# Fitting a nanobody to ApaG

How can a binder cover greasy side chains and exposed strand backbone while accommodating the charged groups beside them? This site on the bacterial protein ApaG, from Pseudomonadota, presents all three.

Target sequence: MTTNLIHVSVKTSYITAQSQPVEQRYVYSYTITIANQGDEPAQLISRHWRITDANEKLQEVRGTGVVGEQPVIAPGKSYTYTSGVILETETGIMEGSYQMRSESGIEFDAPIPAFALVPPHAVH

Starting nanobody: QLQLVESGGGLVQAGGSLRLSCTASGSVFLQGWFRQGPGKEREFVASIFVGDGATYYADSVKGRFTISRDNAKNTLYLQMNSLKSEDTAVYYCAALRGILFDNLVWGKGTRVTVSS

Backbone model:
């Protein structure tokens, strides 16, 4: 029995230097680690993002690969990348999935658990 | 569908000036210039937010280069002064339409050659 098990973890950072709150611009970076905990290699084919801001405005993004790559992740190995997002509100939520394909040809989604975009030490 | 058309590259003597232009065919949120010199990786030069005009510069060009936009013409500019041989590169216009940074659109580039 083959096991396709992908664990996705996320770290975020508020980017003060590129943010301008008076213009409703809030920039975050996110660093994703995609760990293959299964028993065969899996390739990341595409990404699907759902981004929701504090006004409940939803934007969906689909695209091939991540940061211009479609990595093949061997069992017990991980792939890490960093990208960024611009919100019109101070906070938001991101969630989604990566479309994966195993070496044996099985296509499956690796879920990206919902994570918050919040500034450090938010002060009124 | 967004197209970026650069112009203004050319041959210039060290200490001289050039102005690059980049006209976008549609709405953009953030634009910038990157460059790639001979045998080097593509590097950031400058960027500007369309809404509030906030600008950012690489340390190597601060004080010599000025990025600006004409929003009515949807055109990005890079004024390059006090040019050095190290500024020789292909200069690329880039634009961000969506909210994710990995959705950049690139122009085809314009060559700048600085001779002594």
């Amino acid at each position: 029995m083959t096991t396709n098990l992908i664990h996705v973890s996320v770290k975020t950072s508020y980017i003060t230097a590129q943010s301008q709150p008076v213009e409703q611009r809030y920039v975050y970076s996110y660093t994703i680690t995609i760990a293959n905990q299964g028993d065969e290699p899996a390739q990341l084919i595409s990404r699907h993002w759902r981004i929701t801001d504090a006004n409940e405005k939803l934007q969906e993004v689909r695209g091939t690969g991540v940061v211009g790559e479609q990595p093949v992740i061997a069992p017990g190995k991980s792939y890490t990348y960093t990208s960024g997002v611009i919100l019109e509100t101070e906070t938001g939520i991101m969630e989604g999935s990566y479309q994966m394909r195993s070496e044996s040809g099985i296509e499956f989604d690796a879920p990206i658990p919902a994570f918050a975009l919040v500034p450090p030490h938010a002060v009124h | 569908q967004l197209q970026l058309v650069e112009s203004g590259g050319g041959l210039v003597q060290a200490g001289g000036s050039l102005r690059l232009s980049c006209t976008a065919s549609g709405s953009v949120f953030l634009q910038g210039w990157f460059r790639q010199g001979p045998g080097k990786e593509r590097e950031f030069v400058a960027s500007i937010f369309v809404g509030d005009g906030a600008t950012y510069y690489a340390d190597s060009v601060k004080g010599r280069f000025t990025i600006s936009r004409d929003n009515a013409k949807n055109t990005l500019y890079l004024q390059m002064n006090s040019l050095k041989s190290e500024d020789t590169a292909v200069y690329y216009c880039a634009a961000l339409r969506g909210i994710l940074f990995d959705n950049l659109v690139w122009g085809k580039g314009t060559r700048v050659t600085v001779s002594s």

All structures and binding outcomes here are computed, not measured. Numbering runs sequentially along each chain, without an antibody scheme. Mutations are always in the nanobody, and each variant is made from the template, the best design so far.

## 1. Asp52→Ser

Problem: What does Asp52→Ser do in the CDR2 loop?

Solution: It comes out behind in the prediction. Asp52 touches target Glu23 and forms a salt bridge with target Arg25, whereas the variant has no reliable pose. The lost charge is a likely cause.

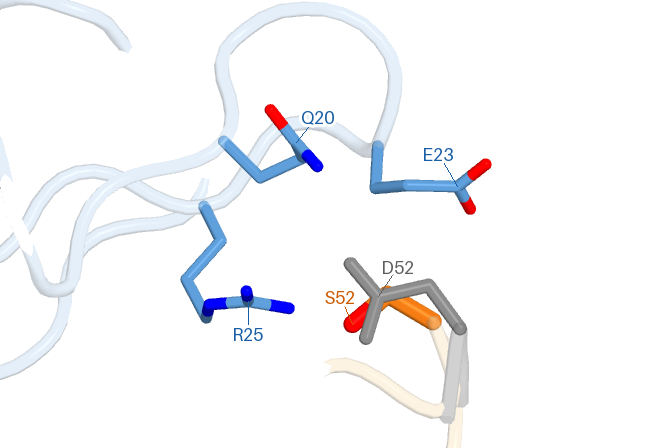
Asp52→Ser laid onto the template's pose, with the old side chain gray, the new one orange and target Gln20, Glu23 and Arg25 blue. In every panel, a dashed line is a polar contact in that particular model; the discussion ignores those that don't recur across predictions.

## 2. Ile99→Pro

Problem: How does Ile99→Pro fare in CDR3?

Solution: The prediction puts it behind. Ile99 rests against target Ile51, Gln59 and Val85 and hydrogen-bonds, backbone to backbone, with target Ile86. Proline lacks an amide hydrogen, which may explain why no convincing complex emerges.

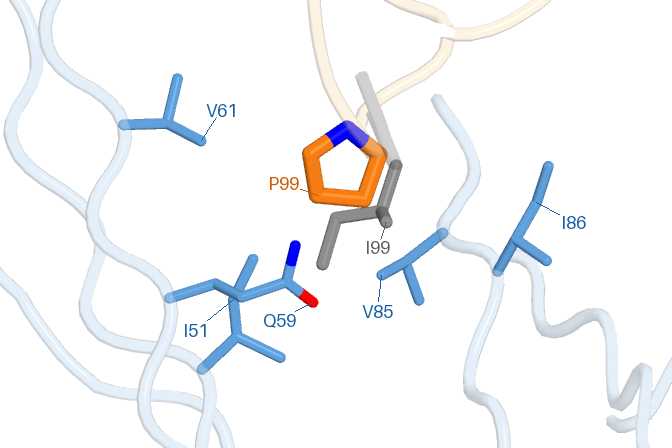
Ile99→Pro with target Ile51, Gln59, Val61, Val85 and Ile86.

## 3. Phe101→Thr

Problem: What follows from Phe101→Thr, also in CDR3?

Solution: This variant falls behind, its placement uncertain. Phe101 covers target Val27, Gly84 and Ile86, and its backbone bonds to that of Gly84. Threonine is probably too small for this patch.

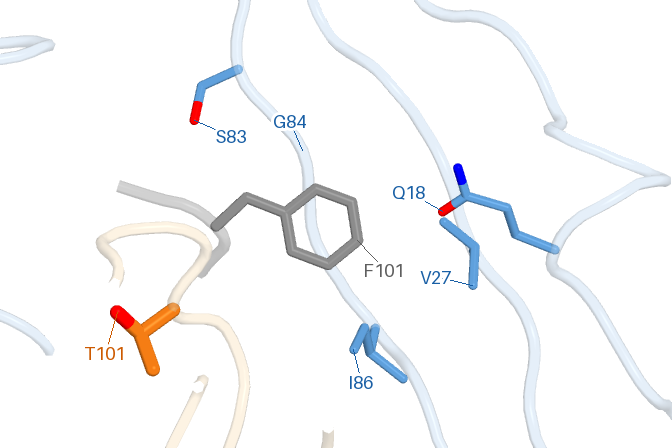
Phe101→Thr on the template's pose, with target Gln18, Val27, Ser83, Gly84 and Ile86.

## 4. Asn103→Tyr

Problem: Where does the CDR3 mutation Asn103→Tyr land?

Solution: It lands behind the template. Asn103 hydrogen-bonds to target Arg47, while the variant cannot be placed with confidence. A bulky ring may fit poorly here.

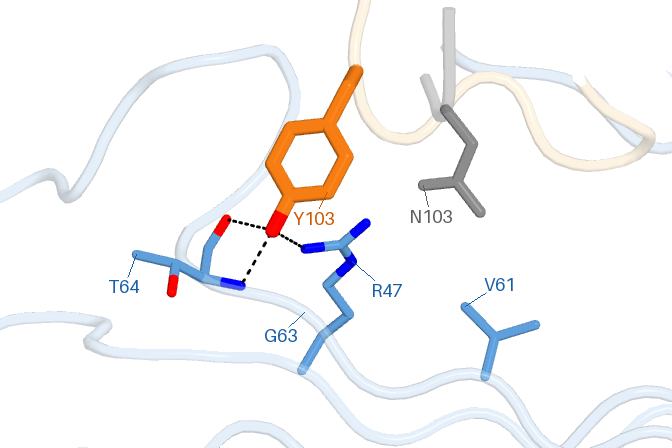
Asn103→Tyr with target Arg47, Val61, Gly63 and Thr64.

## 5. Asn103→Asp

Problem: What about Asn103→Asp?

Solution: It comes out far ahead in the prediction and becomes the template. Residue 103 trades its hydrogen bond with target Arg47 for packing against target Val61, and binder Asp102 gains a hydrogen bond to the backbone of target Val67. Negative charge near the arginine, at unchanged size, plausibly helps seat the loop.

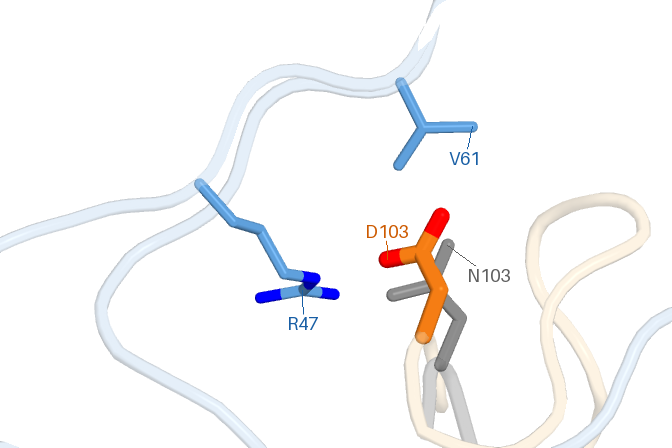
Asn103→Asp with target Arg47 and Val61.

## 6. Thr55→Ala

Problem: How does Thr55→Ala in CDR2 compare?

Solution: The variant moves ahead, and Ala55 is carried forward. Neither residue touches the target consistently, so contacts do not explain the gain.

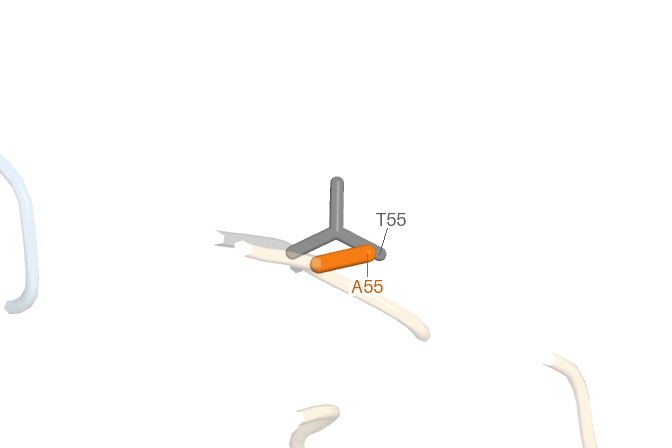
Thr55→Ala, with no target residue near enough to draw.

## 7. Leu100→Tyr

Problem: What does Leu100→Tyr do in the middle of CDR3?

Solution: It drops far behind, with no dependable pose. Leu100 nestles against target Trp49, Ile51, Val61 and Val85. Tyrosine's larger ring and polar hydroxyl probably suit this hydrophobic cluster poorly.

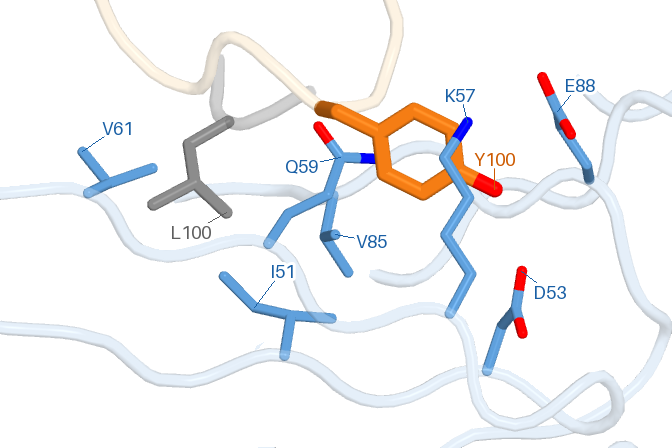
Leu100→Tyr on the template's pose, with target Ile51, Asp53, Lys57, Gln59, Val61, Val85 and Glu88.

## 8. Asp102→Arg

Problem: How does CDR3 respond to Asp102→Arg?

Solution: The prediction places the variant far behind and settles on no pose. Asp102 engages target Arg47 through a salt bridge and a backbone hydrogen bond, and both touches and hydrogen-bonds to target Val67. Arginine likely turns attraction into repulsion.

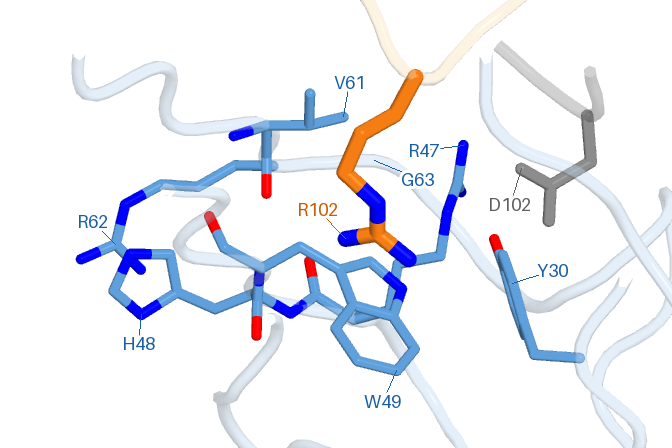
Asp102→Arg on the template's pose, with target residues including Arg47, Trp49 and Val61.

## 9. Ala54→Asp

Problem: What is the effect of Ala54→Asp in CDR2?

Solution: It comes out far behind. Ala54 only grazes target Arg25, and although an acid might seem a natural partner, the variant finds no reliable placement. So slight a contact leaves the cause unclear.

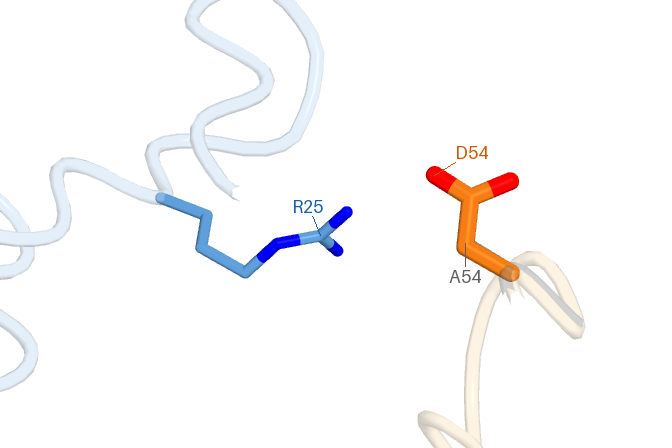
Ala54→Asp on the template's pose, with target Arg25.

## 10. Leu96→His

Problem: How does Leu96→His fare, early in CDR3?

Solution: This variant ends up far behind. Leu96 leans on target Ile86, but with histidine the complex is uncertain. A polar ring is presumably a poor partner for that hydrocarbon side chain.

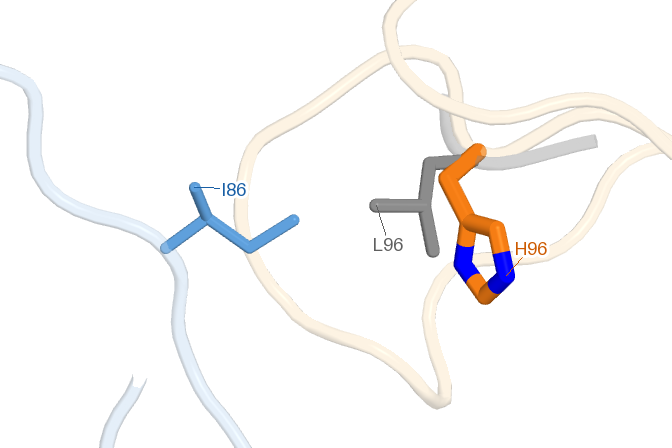
Leu96→His with target Ile86.

## 11. Ile99→Pro

Problem: What does Ile99→Pro do now that the template carries Ala55 and Asp103?

Solution: It falls far behind, again without a trustworthy pose. Those mutations apparently cannot make up for disturbing the backbone pairing with target Ile86 and the packing around it.

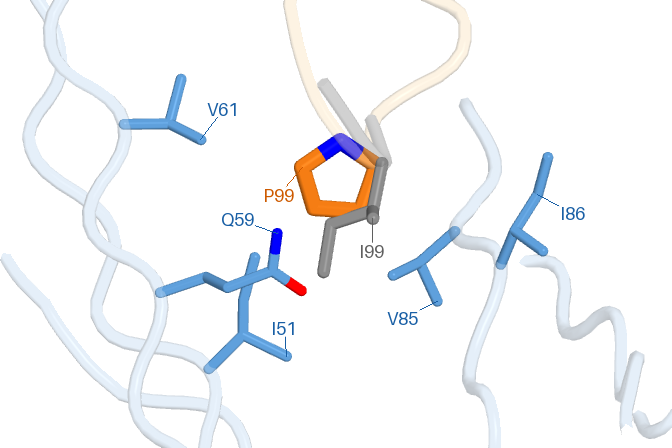
Ile99→Pro with target Ile51, Gln59, Val61, Val85 and Ile86.

## 12. Ile99→Val

Problem: And what of Ile99→Val?

Solution: It comes out about level, so the template keeps Ile99. Valine loses touch with target Ile51 but retains Gln59, Val85 and the backbone bond to Ile86. That pairing seems to matter more than the extra carbon.

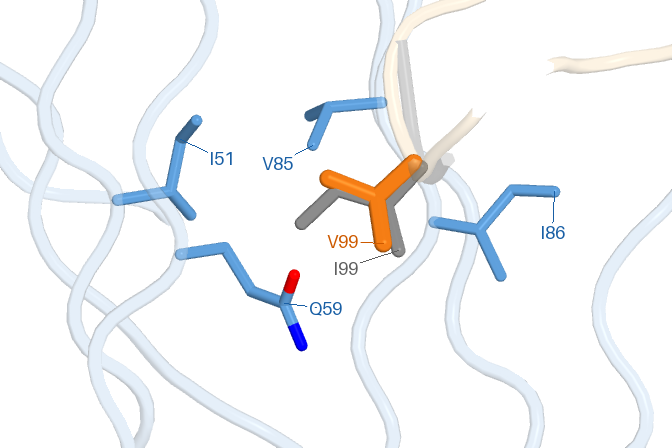
Ile99→Val with target Ile51, Gln59, Val85 and Ile86.

## 13. Tyr56→Phe

Problem: What happens with Tyr56→Phe at the end of CDR2?

Solution: The prediction puts it ahead, making it the template. Tyr56 touches target Gln18 and hydrogen-bonds to the backbone of target Ala17, whereas Phe56 packs against both. Without the hydroxyl, the ring may sit better on this helix.

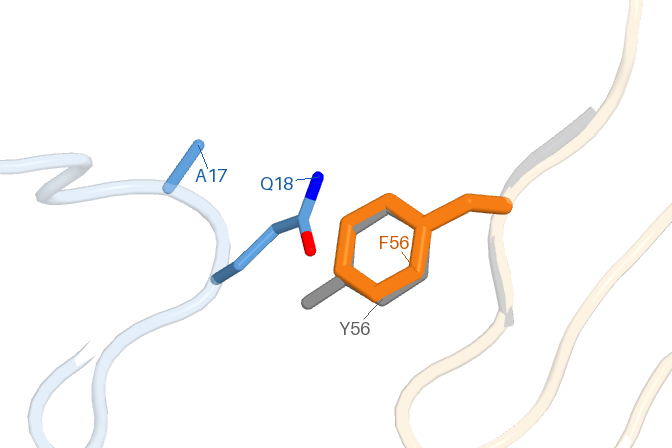
Tyr56→Phe with target Ala17 and Gln18.

## 14. Asp103→Ala

Problem: Where does Asp103→Ala leave the design?

Solution: It is left far behind, with no convincing pose. Asp103 lies against target Val61. Alanine could offer nonpolar contact too, so the result suggests that the carboxylate itself matters.

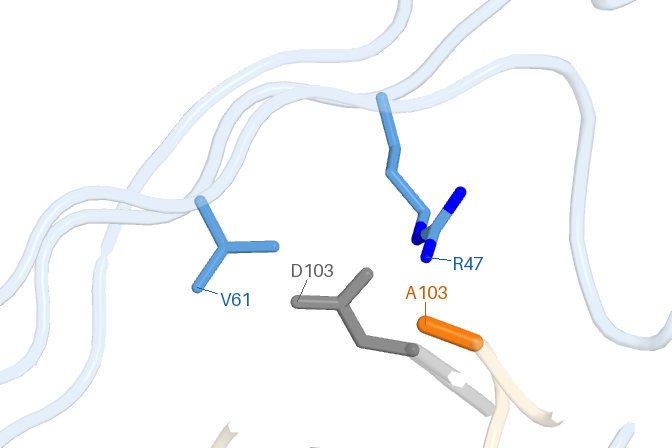
Asp103→Ala with target Arg47 and Val61.

## 15. Phe56→Arg

Problem: How does Phe56→Arg compare?

Solution: Arginine comes out far behind in the prediction. It keeps contact with target Gln18 but loses Ala17, and binder Phe49 parts from target Ile86. The ring may therefore support packing beyond its own contacts.

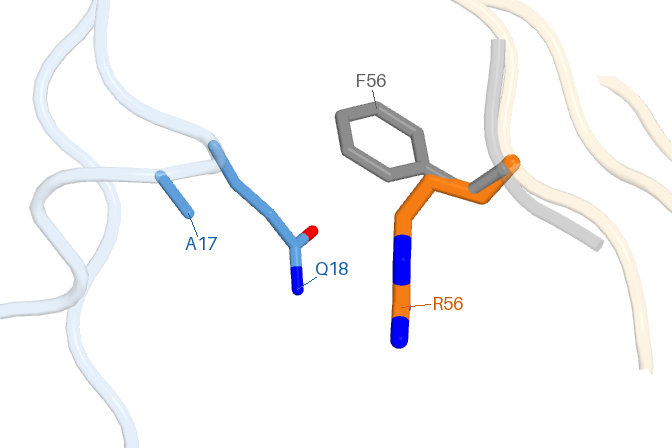
Phe56→Arg with target Ala17 and Gln18.

## 16. Phe101→Tyr

Problem: What does the added hydroxyl of Phe101→Tyr do?

Solution: It puts the variant far behind and leaves its placement unresolved. Where Phe101 meets target Val27, Gly84 and Ile86, there may be neither room nor a partner for a hydroxyl.

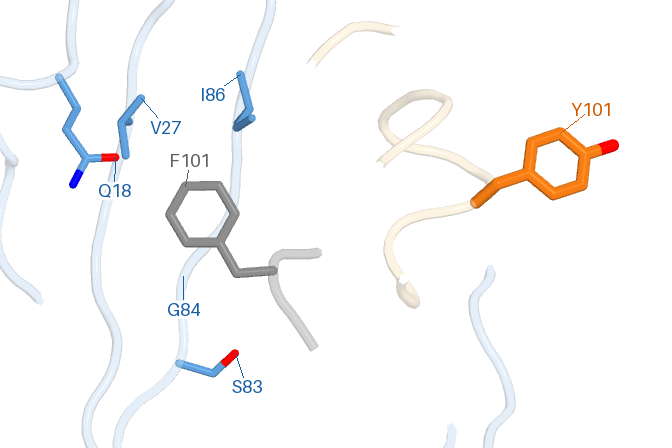
Phe101→Tyr on the template's pose, with target Gln18, Val27, Ser83, Gly84 and Ile86.

## 17. Leu100→Ile

Problem: What comes of Leu100→Ile?

Solution: The two run roughly even, and Leu100 stays. Isoleucine keeps target Ile51, Val61 and Val85 while exchanging Trp49 for Tyr30. The cluster appears to accept either branching pattern at this size.

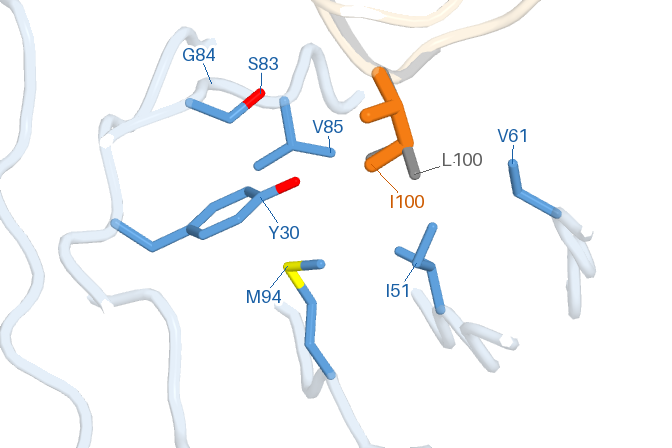
Leu100→Ile with target residues including Tyr30, Ile51, Val61 and Val85.

## 18. Asp102→Leu

Problem: How does Asp102→Leu fare?

Solution: It comes out far behind, with no reliable complex. Leucine's side chain cannot reproduce the salt bridge to target Arg47 or the hydrogen bond to target Val67. Removing the charge, like reversing it, appears costly.

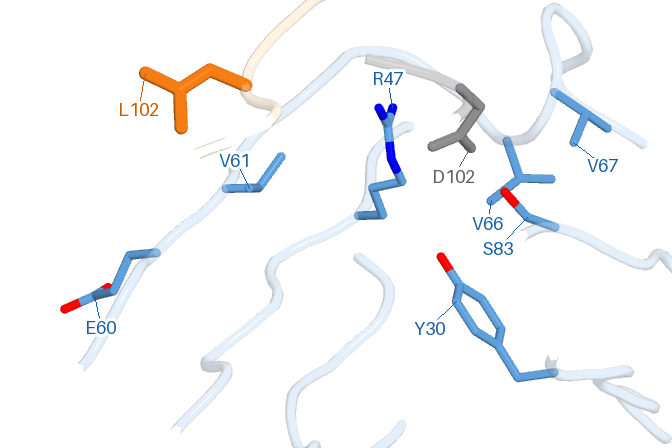
Asp102→Leu on the template's pose, with target residues including Arg47, Val67 and Ser83.

## 19. Phe29→Leu

Problem: What does Phe29→Leu do in CDR1?

Solution: It comes out ahead and becomes the template. Phe29 touches target Ile86, while Leu29 has no lasting target contact, and binder Phe49 gains contact with target Gln18. The benefit may be indirect, with the smaller residue letting its neighbours settle.

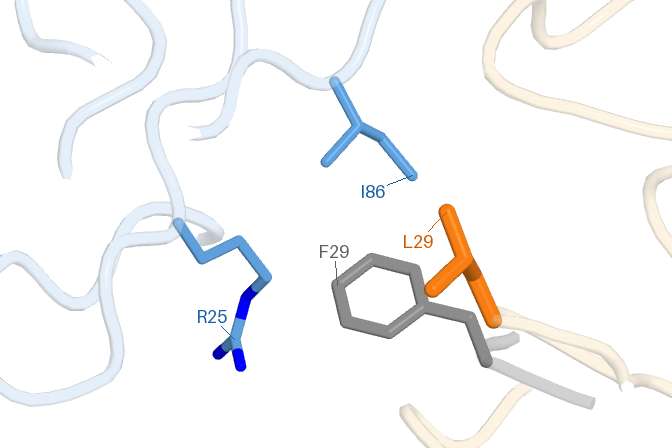
Phe29→Leu with target Arg25 and Ile86.

## What ApaG wants from a binder

The best design carries Phe29→Leu + Thr55→Ala + Tyr56→Phe + Asn103→Asp and comes out far ahead of the start, with a confidently predicted interface.

Its sequence: QLQLVESGGGLVQAGGSLRLSCTASGSVLLQGWFRQGPGKEREFVASIFVGDGAAFYADSVKGRFTISRDNAKNTLYLQMNSLKSEDTAVYYCAALRGILFDDLVWGKGTRVTVSS

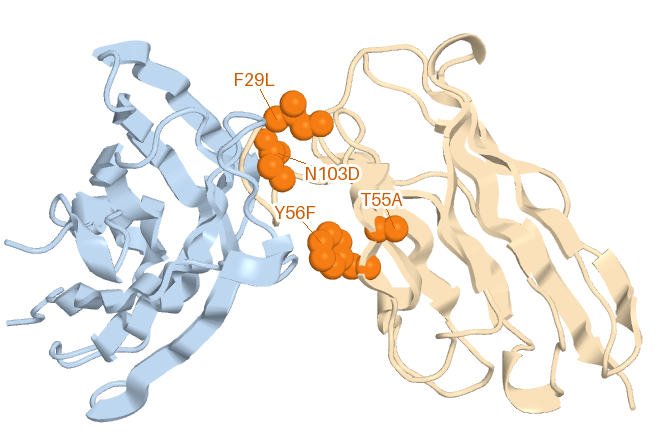
The whole final complex, with the target pale blue, the binder pale orange and side chains that differ from the start as orange spheres.

The predictions favor a CDR3 whose backbone pairs with target Ile86 and Gly84 through binder positions 99 and 101. Its side chains are best kept nonpolar and closely sized: isoleucine or valine at 99, leucine or isoleucine at 100, phenylalanine at 101 and leucine at 96.

Around this core, they favor acids facing the target's arginines. In the final model, binder Asp52 forms a salt bridge with target Arg25, and binder Asp102 and Asp103 both do so with target Arg47. Binder Phe56 covers target Ala17 and Gln18, while binder Phe49, never varied, spans target Gln18, Arg25 and Ile86. Leucine at 29 and alanine at 55 are preferred despite making no persistent contact.

In the binder, the predictions argue against proline at 99, tyrosine at 100, 101 or 103, threonine at 101, histidine at 96, arginine at 56, and loss of the acids at 52, 102 or 103. They also disfavor aspartate at 54, so a nearby arginine alone is not reason enough to add an acid.